# Shaping a minibinder for a MerR family regulator

Our target is a MerR family transcriptional regulator from Rhodobacterales, or possibly one domain of it: MTDDKTRVRLSFKEMCARFEVTPRTLRYYEYIELLRPEKEGRARWYGPRELARMTLILRGRRFGFSLEEIRQWLLIYEKEGTEAQMRRWLELADRQIIALEQQKRNLEDTIAELRRLRDETATTLPGTTLPGRD

We start from this 90-residue minibinder: DPLSFSVPFFILQFEMFKEKLSAYQAVKKGGGSGDEKRALEIMRELEKELQKAMKAELKGDDDDDDNSKSERKIRKLFKKLEKILDKLLQ

Co-folded model of the target and the binder:
Amino acid sequence: MTDDKTRVRLSFKEMCARFEVTPRTLRYYEYIELLRPEKEGRARWYGPRELARMTLILRGRRFGFSLEEIRQWLLIYEKEGTEAQMRRWLELADRQIIALEQQKRNLEDTIAELRRLRDETATTLPGTTLPGRD
Amino acid sequence: DPLSFSVPFFILQFEMFKEKLSAYQAVKKGGGSGDEKRALEIMRELEKELQKAMKAELKGDDDDDDNSKSERKIRKLFKKLEKILDKLLQ
């Protein structure tokens, strides 16, 4: 049921622009039932519920959760009490924080290695003069 | 705190309570009770606060003090609503 006076709603195009996702991604989220926009003819409209879900989907993806993990968490939020939702969220978050910290260390190591190789390569180039070359 | 305030979480929680109240109304035996009227009033106030918060988030107007005050008000309203719905659904 749509309330025209006060409700926030985005069109399909506005969703893609606002959340910086491709139309293919947005259609895929509808296909797997992560989002259920209101349809008016061929137009799709996204109200507060769908905006909230999209925000949480993208947050979960940014944190590295799979779409199925995000789906299950959203289901718990809609079915279970707040404590169950919070406990599940803490479990997912704790595991992911450990994984992200390891990825951070790996990335830092990779950057350091690439910089070393870049500097070595630069010293071997003919006619190249680099500050601090010794 | 990046996870302590979340308008999207509140909107989903509001939808859950709306469904619970609708289910109660579909099976209730009597007319509107005082508790039902109070629940409806809280639902209207929550909707107003959540629409305001969503509009601010869509505009990118992020004032941490305003967000903290809004979050506390919304959380208090949800607690009141939960207690009333628990009574109605016994």

Let's look at the site. The target's helices offer a largely nonpolar surface including Pro48, Leu51, Ala52, Thr55, Leu56 and Tyr77, along with arginines at 18, 49, 53 and 59. One loop contributes Arg7 and Val8, and another Lys79 and Glu80.

The structures and binding effects we'll discuss are plausible, but all are computed, not measured. Each candidate makes one or more swaps in the working design, our best sequence so far, and swaps always refer to the binder.

## M54I

We begin with M54I in helix 2, which is expected to help. Methionine lies against the target's Val8 and Leu51; isoleucine keeps Val8 and meets Pro48 instead. A shorter, branched side chain may fit better here, although binder Gln13 loses touch with target Tyr77. We keep the swap.

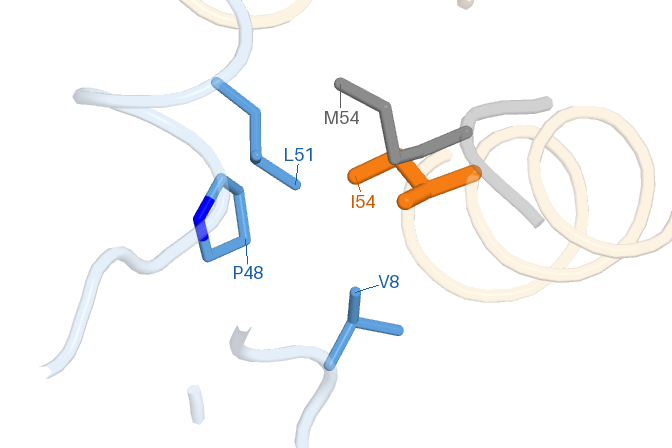
M54I beside target Val8, Pro48 and Leu51, with the old side chain gray, the new one orange and target residues blue. Dashes in these pictures mark polar contacts in a single prediction; the text goes by what most predictions agree on, which may be fewer bonds.

## F5V, F9H and E47Y

Together, F5V, F9H and E47Y are expected to hurt badly. In the working design, Phe9 rests on target Leu56, Trp73 and Tyr77, Phe5's backbone hydrogen-bonds to target Arg59, and Glu47 touches target Thr2. The candidate cannot be placed reliably. A more polar ring at 9 may contribute, but we can't separate the swaps, and we drop all three.

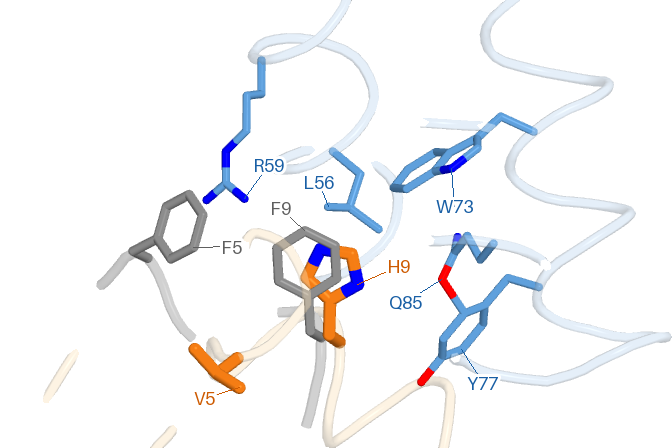
F9H and F5V with target Leu56, Arg59, Trp73 and Tyr77.

## P8A

P8A, in helix 1, is expected to help greatly. Alanine still meets target Ala52 and Thr55, while binder Phe5 trades its backbone hydrogen bond for packing against target Leu56 and Arg59. Alanine has the backbone NH that proline lacks, so perhaps the helix settles more comfortably. Ala8 joins Ile54 in the working design.

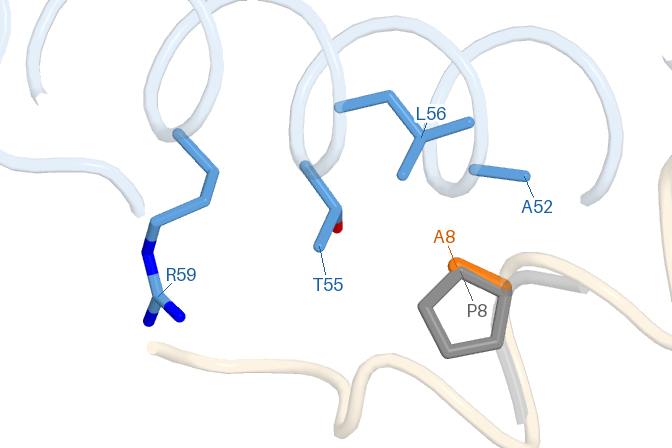
P8A with target Ala52, Thr55, Leu56 and Arg59.

## L58F

L58F, in helix 2, is expected to make little difference. The ring preserves leucine's packing and backbone hydrogen bond with target Arg18, and also reaches Val8, Leu10 and Leu51. More contact needn't mean stronger predicted binding, and leucine stays.

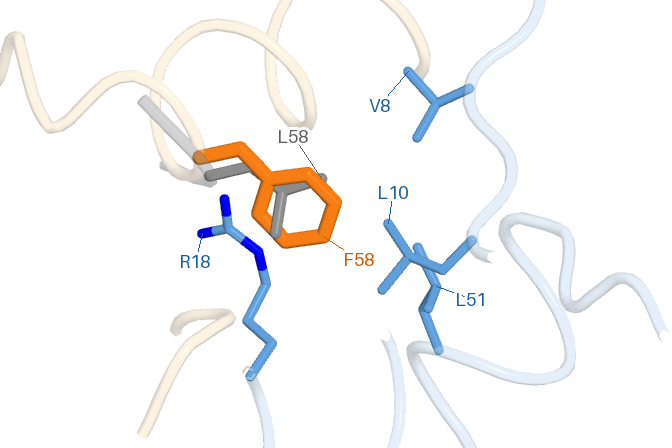
L58F among target Val8, Leu10, Arg18 and Leu51.

## L3E

In the binder's opening loop, L3E is expected to hurt considerably. Leucine leans on target Leu51, whereas glutamate finds no lasting partner, and neighboring Pro2 lets go of target Arg18 and Phe19. This loop probably needs a nonpolar anchor, so we retain Leu3.

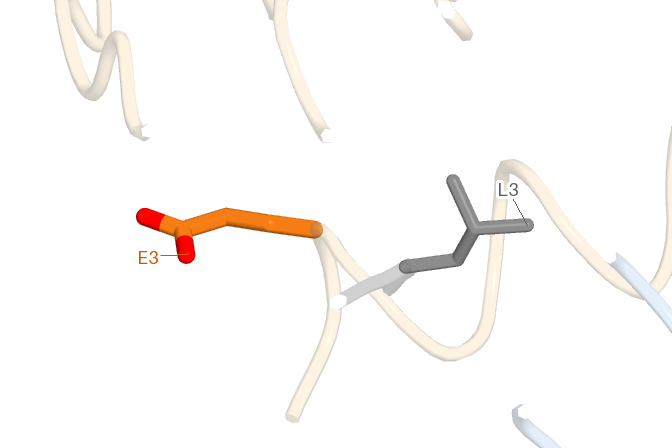
L3E, with the old binder overlaid on the new pose.

## P2G, Q51N and L81A

The combination P2G, Q51N and L81A is expected to hurt. Glycine only grazes target Arg18 and Phe19, where proline sat snugly. The shorter Asn51 loses glutamine's hydrogen bond to the backbone of target Val8, and salt bridges to target Arg7 and Arg59 disappear. Position 81, in helix 3, has no stable target contact either way. The blame can't be apportioned, and none is kept.

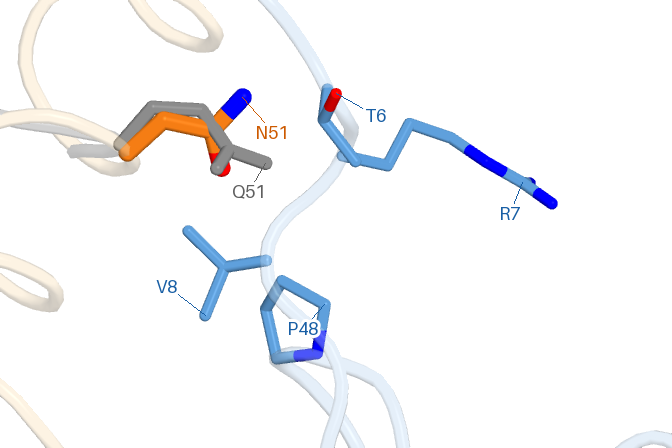
Q51N with target Thr6, Arg7, Val8 and Pro48.

## L12Y

Back in helix 1, L12Y is expected to hurt a great deal. Leucine nestles against target Ala52, Leu56 and Tyr77. Tyrosine adds Leu74, Glu78 and a hydrogen bond to Arg53, yet binder Glu19 loses its salt bridge to target Lys79. The bulkier ring may nudge the helix out of position. We stay with leucine.

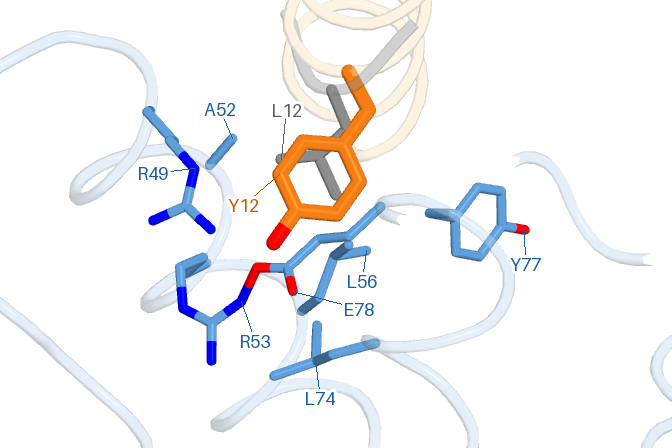
L12Y with target Ala52, Arg53, Leu56, Leu74, Tyr77 and Glu78.

## E47K

Reversing a charge in helix 2 with E47K is expected to hurt. Glutamate forms a salt bridge with target Arg7; lysine, positive like arginine, holds on to nothing. The lost pairing is a likely cause, though packing also shifts elsewhere. Glu47 remains.

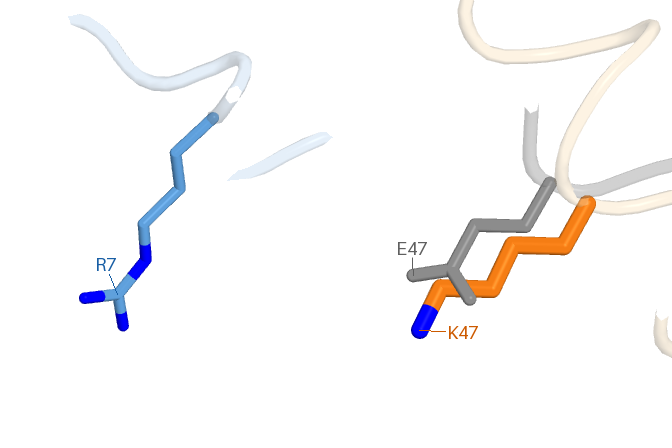
E47K beside target Arg7.

## P2R, F9L and L58K

Next come P2R, F9L and L58K, which are expected to hurt severely. The original residues cover target Arg18, Phe19, Leu56 and Tyr77, but the candidate yields no trustworthy arrangement. New positive charges near Arg18 and the missing ring at binder position 9 are both suspects. We discard the set.

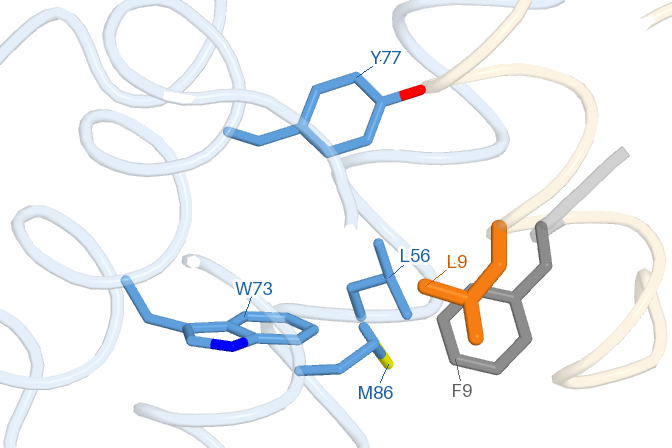
F9L with target Leu56, Trp73, Tyr77 and Met86.

## P2K

On its own, P2K is expected to hurt badly. Lysine keeps proline's contact with target Phe19 but not with Arg18, and binder Asp1 loses its salt bridge to target Arg59. A positive charge seems unwelcome near these arginines, so proline stays.

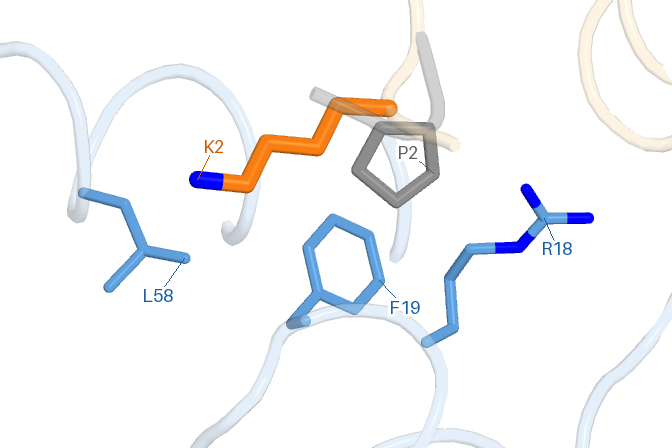
P2K with the target's Arg18, Phe19 and Leu58.

## E15R

E15R, in helix 1, is expected to hurt substantially. Glutamate lies against target Arg49, and arginine in its place brings two positive charges together. Repulsion is the natural reading, and binder Met16 also slips off target Glu78 and Glu80. We keep Glu15.

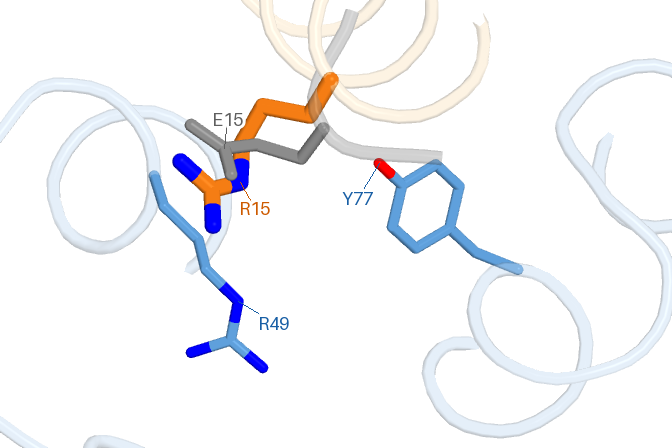
E15R with target Arg49 and Tyr77.

## E19Y

One turn along, E19Y is expected to hurt greatly. Glutamate both touches target Lys79 and pairs with its charge, while tyrosine merely brushes Glu78. Binder Met16 again leaves target Glu78 and Glu80, suggesting that the salt bridge steadies this stretch. The swap is dropped.

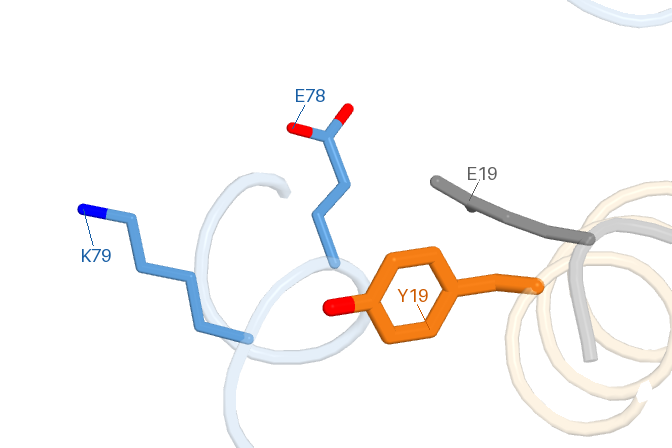
E19Y with target Glu78 and Lys79.

## F9Y, E19L and K55S

As a group, F9Y, E19L and K55S are expected to hurt a lot. The ring at 9 keeps target Leu56 but exchanges Tyr77 for Trp73. Leucine cannot pair with target Lys79, and serine loses lysine's hydrogen bond to the backbone of target Thr6, scarcely reaching Val8. Any of these could matter, and the working design stands.

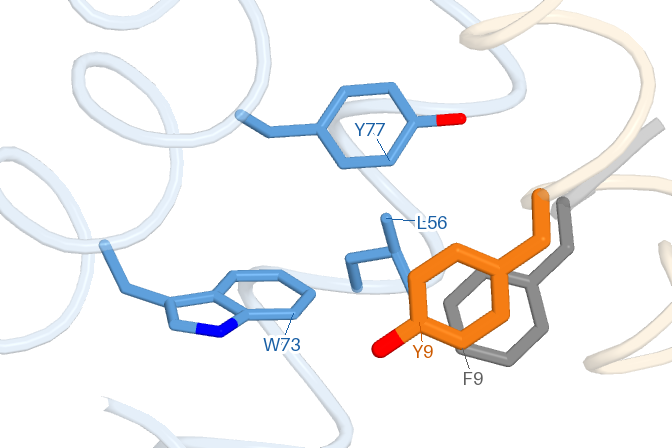
F9Y with target Leu56, Trp73 and Tyr77.

## L58Y

Now take L58Y, which is expected to hurt badly. Tyrosine touches target Val8, Leu10, Arg18 and Leu51, just as phenylalanine does, but the backbone hydrogen bond to Arg18 is gone. Since phenylalanine is tolerated, the trouble is probably the added hydroxyl, which may fit poorly in this mostly nonpolar spot. Leu58 remains.

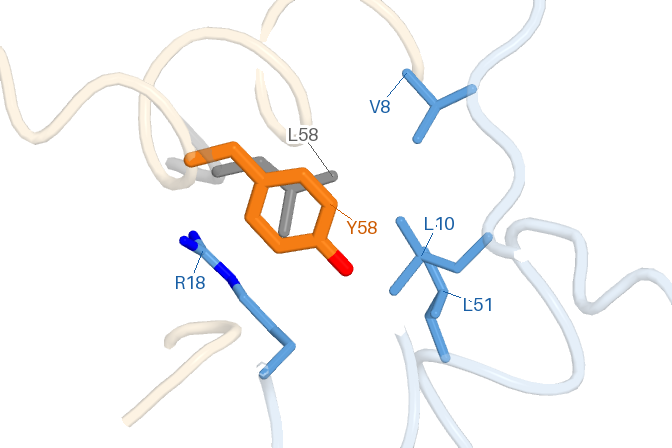
L58Y among target Val8, Leu10, Arg18 and Leu51.

## P2V, L21F and E47D

The candidate with P2V, L21F and E47D is expected to help. Valine preserves the packing on target Arg18 and Phe19, and aspartate preserves the salt bridge to Arg7. Position 21, in helix 1, has no lasting target contact before or after. Elsewhere, binder Leu3 gains target Thr55, and binder Leu12 and Glu15 reach target Glu78. The interface may have settled closer, though no single swap can take the credit. We carry all three forward.

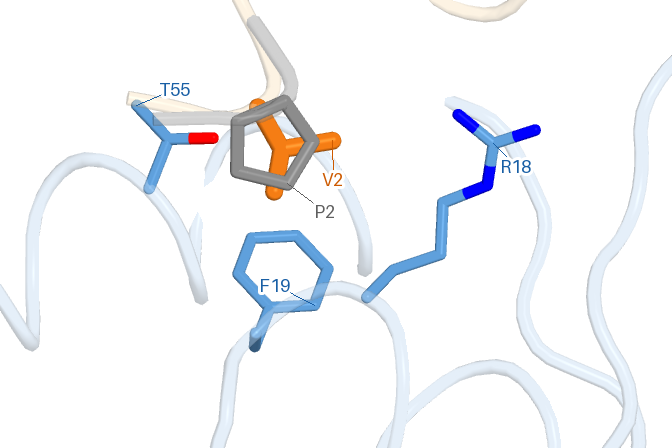
P2V with target Arg18, Phe19 and Thr55.

## K20Y

In helix 1, K20Y is expected to hurt considerably. Lysine makes a salt bridge with target Glu80, while tyrosine finds no steady partner, and binder Phe9 loses target Tyr77. This charge pair appears to help hold the helix in place, so we keep lysine.

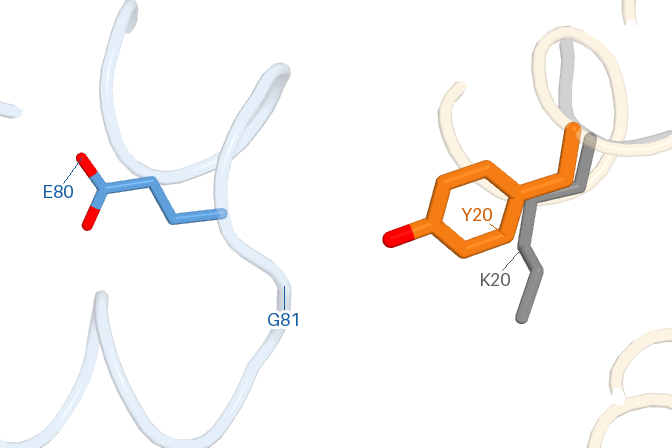
K20Y with target Glu80 and Gly81.

## L40F

L40F, in helix 2, is expected to leave binding essentially unchanged. Neither side chain engages the target consistently, which probably explains the indifference. We retain leucine.

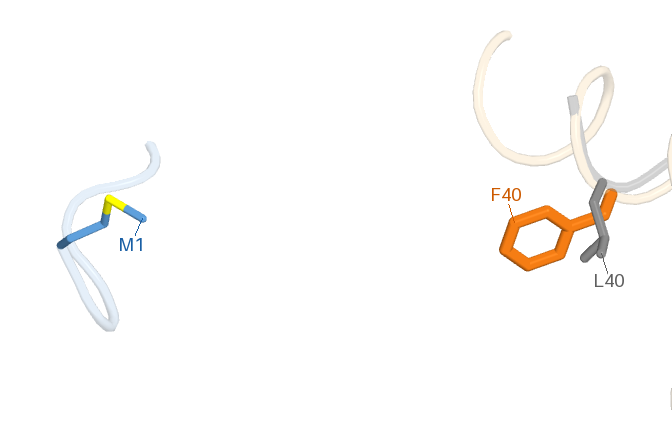
L40F with target Met1.

## L12K

L12K is expected to hurt severely. Lysine gains a salt bridge to target Glu78, but gives up leucine's contact with Ala52 and sits near the positive Arg53. As with tyrosine, a new polar interaction apparently can't replace leucine's compact nonpolar fit. The swap is set aside.

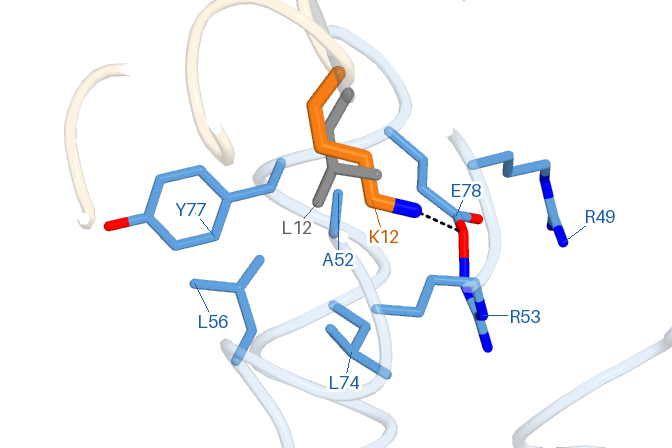
L12K with target Ala52, Arg53, Leu56, Tyr77 and Glu78.

## L12F, E19N and L58A

Made together, L12F, E19N and L58A are expected to hurt greatly. No dependable complex emerges, so we can only reason from the old contacts. Phenylalanine may crowd target Ala52 and Leu56, asparagine has no charge to offer Lys79, and alanine presents less surface to Arg18. We adopt none of them.

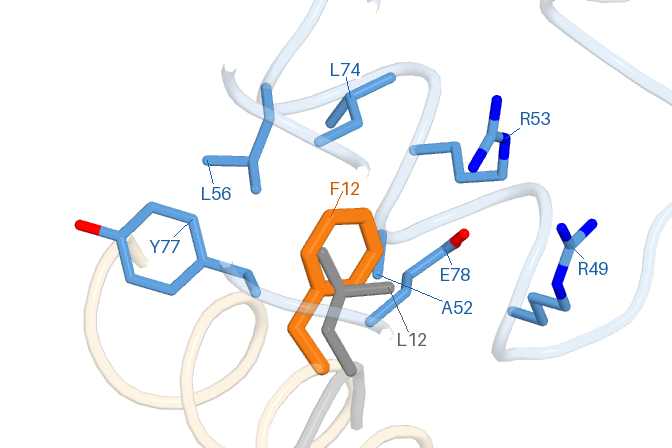
L12F with target Ala52, Arg53, Leu56, Tyr77 and Glu78.

## The design with P2V, P8A, L21F, E47D and M54I

Our best design overall carries these five swaps: DVLSFSVAFFILQFEMFKEKFSAYQAVKKGGGSGDEKRALEIMRELDKELQKAIKAELKGDDDDDDNSKSERKIRKLFKKLEKILDKLLQ

Together they are expected to help greatly relative to the start, and the interface is modelled with confidence.

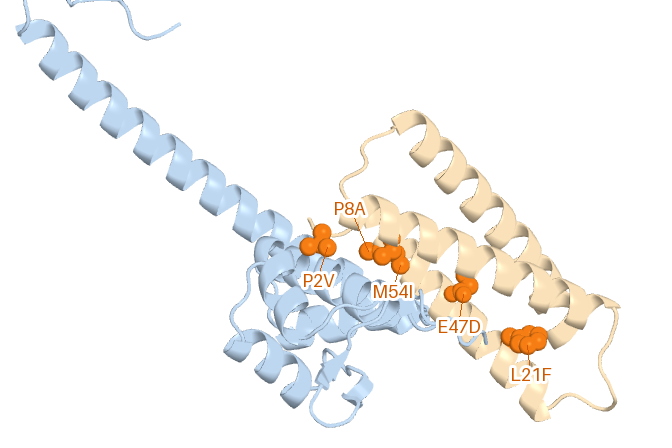
The whole final complex, with the target pale blue, the binder pale orange and side chains that differ from the start as orange spheres.

So what does this target want? The predictions favor a closely fitted nonpolar face on binder helix 1. A small Ala8, an aromatic Phe9 and a compact Leu12, supported by Phe5 and Ile11, cover the target around Ala52, Leu56 and Tyr77. In the opening loop they favor nonpolar residues, with Val2 on target Arg18 and Phe19 and Leu3 on target Leu51 and Thr55. Helix 2 does well with isoleucine at 54 and leucine or phenylalanine at 58, while its Gln51 and Lys55 reach the backbone of the target's first loop.

Around that core, the predictions favor complementary charges. Acidic binder residues at 1, 15, 19 and 47 face target Arg59, Arg49, Lys79 and Arg7 respectively, and binder Lys20 faces target Glu80.

On the binder, they argue against proline at 8, positive charge at 2, 15 or 47, glutamate at 3, tyrosine or lysine at 12, and tyrosine at 19, 20 or 58. Extra contacts alone don't improve predicted binding here; the better candidates refine the fit while keeping the charges matched.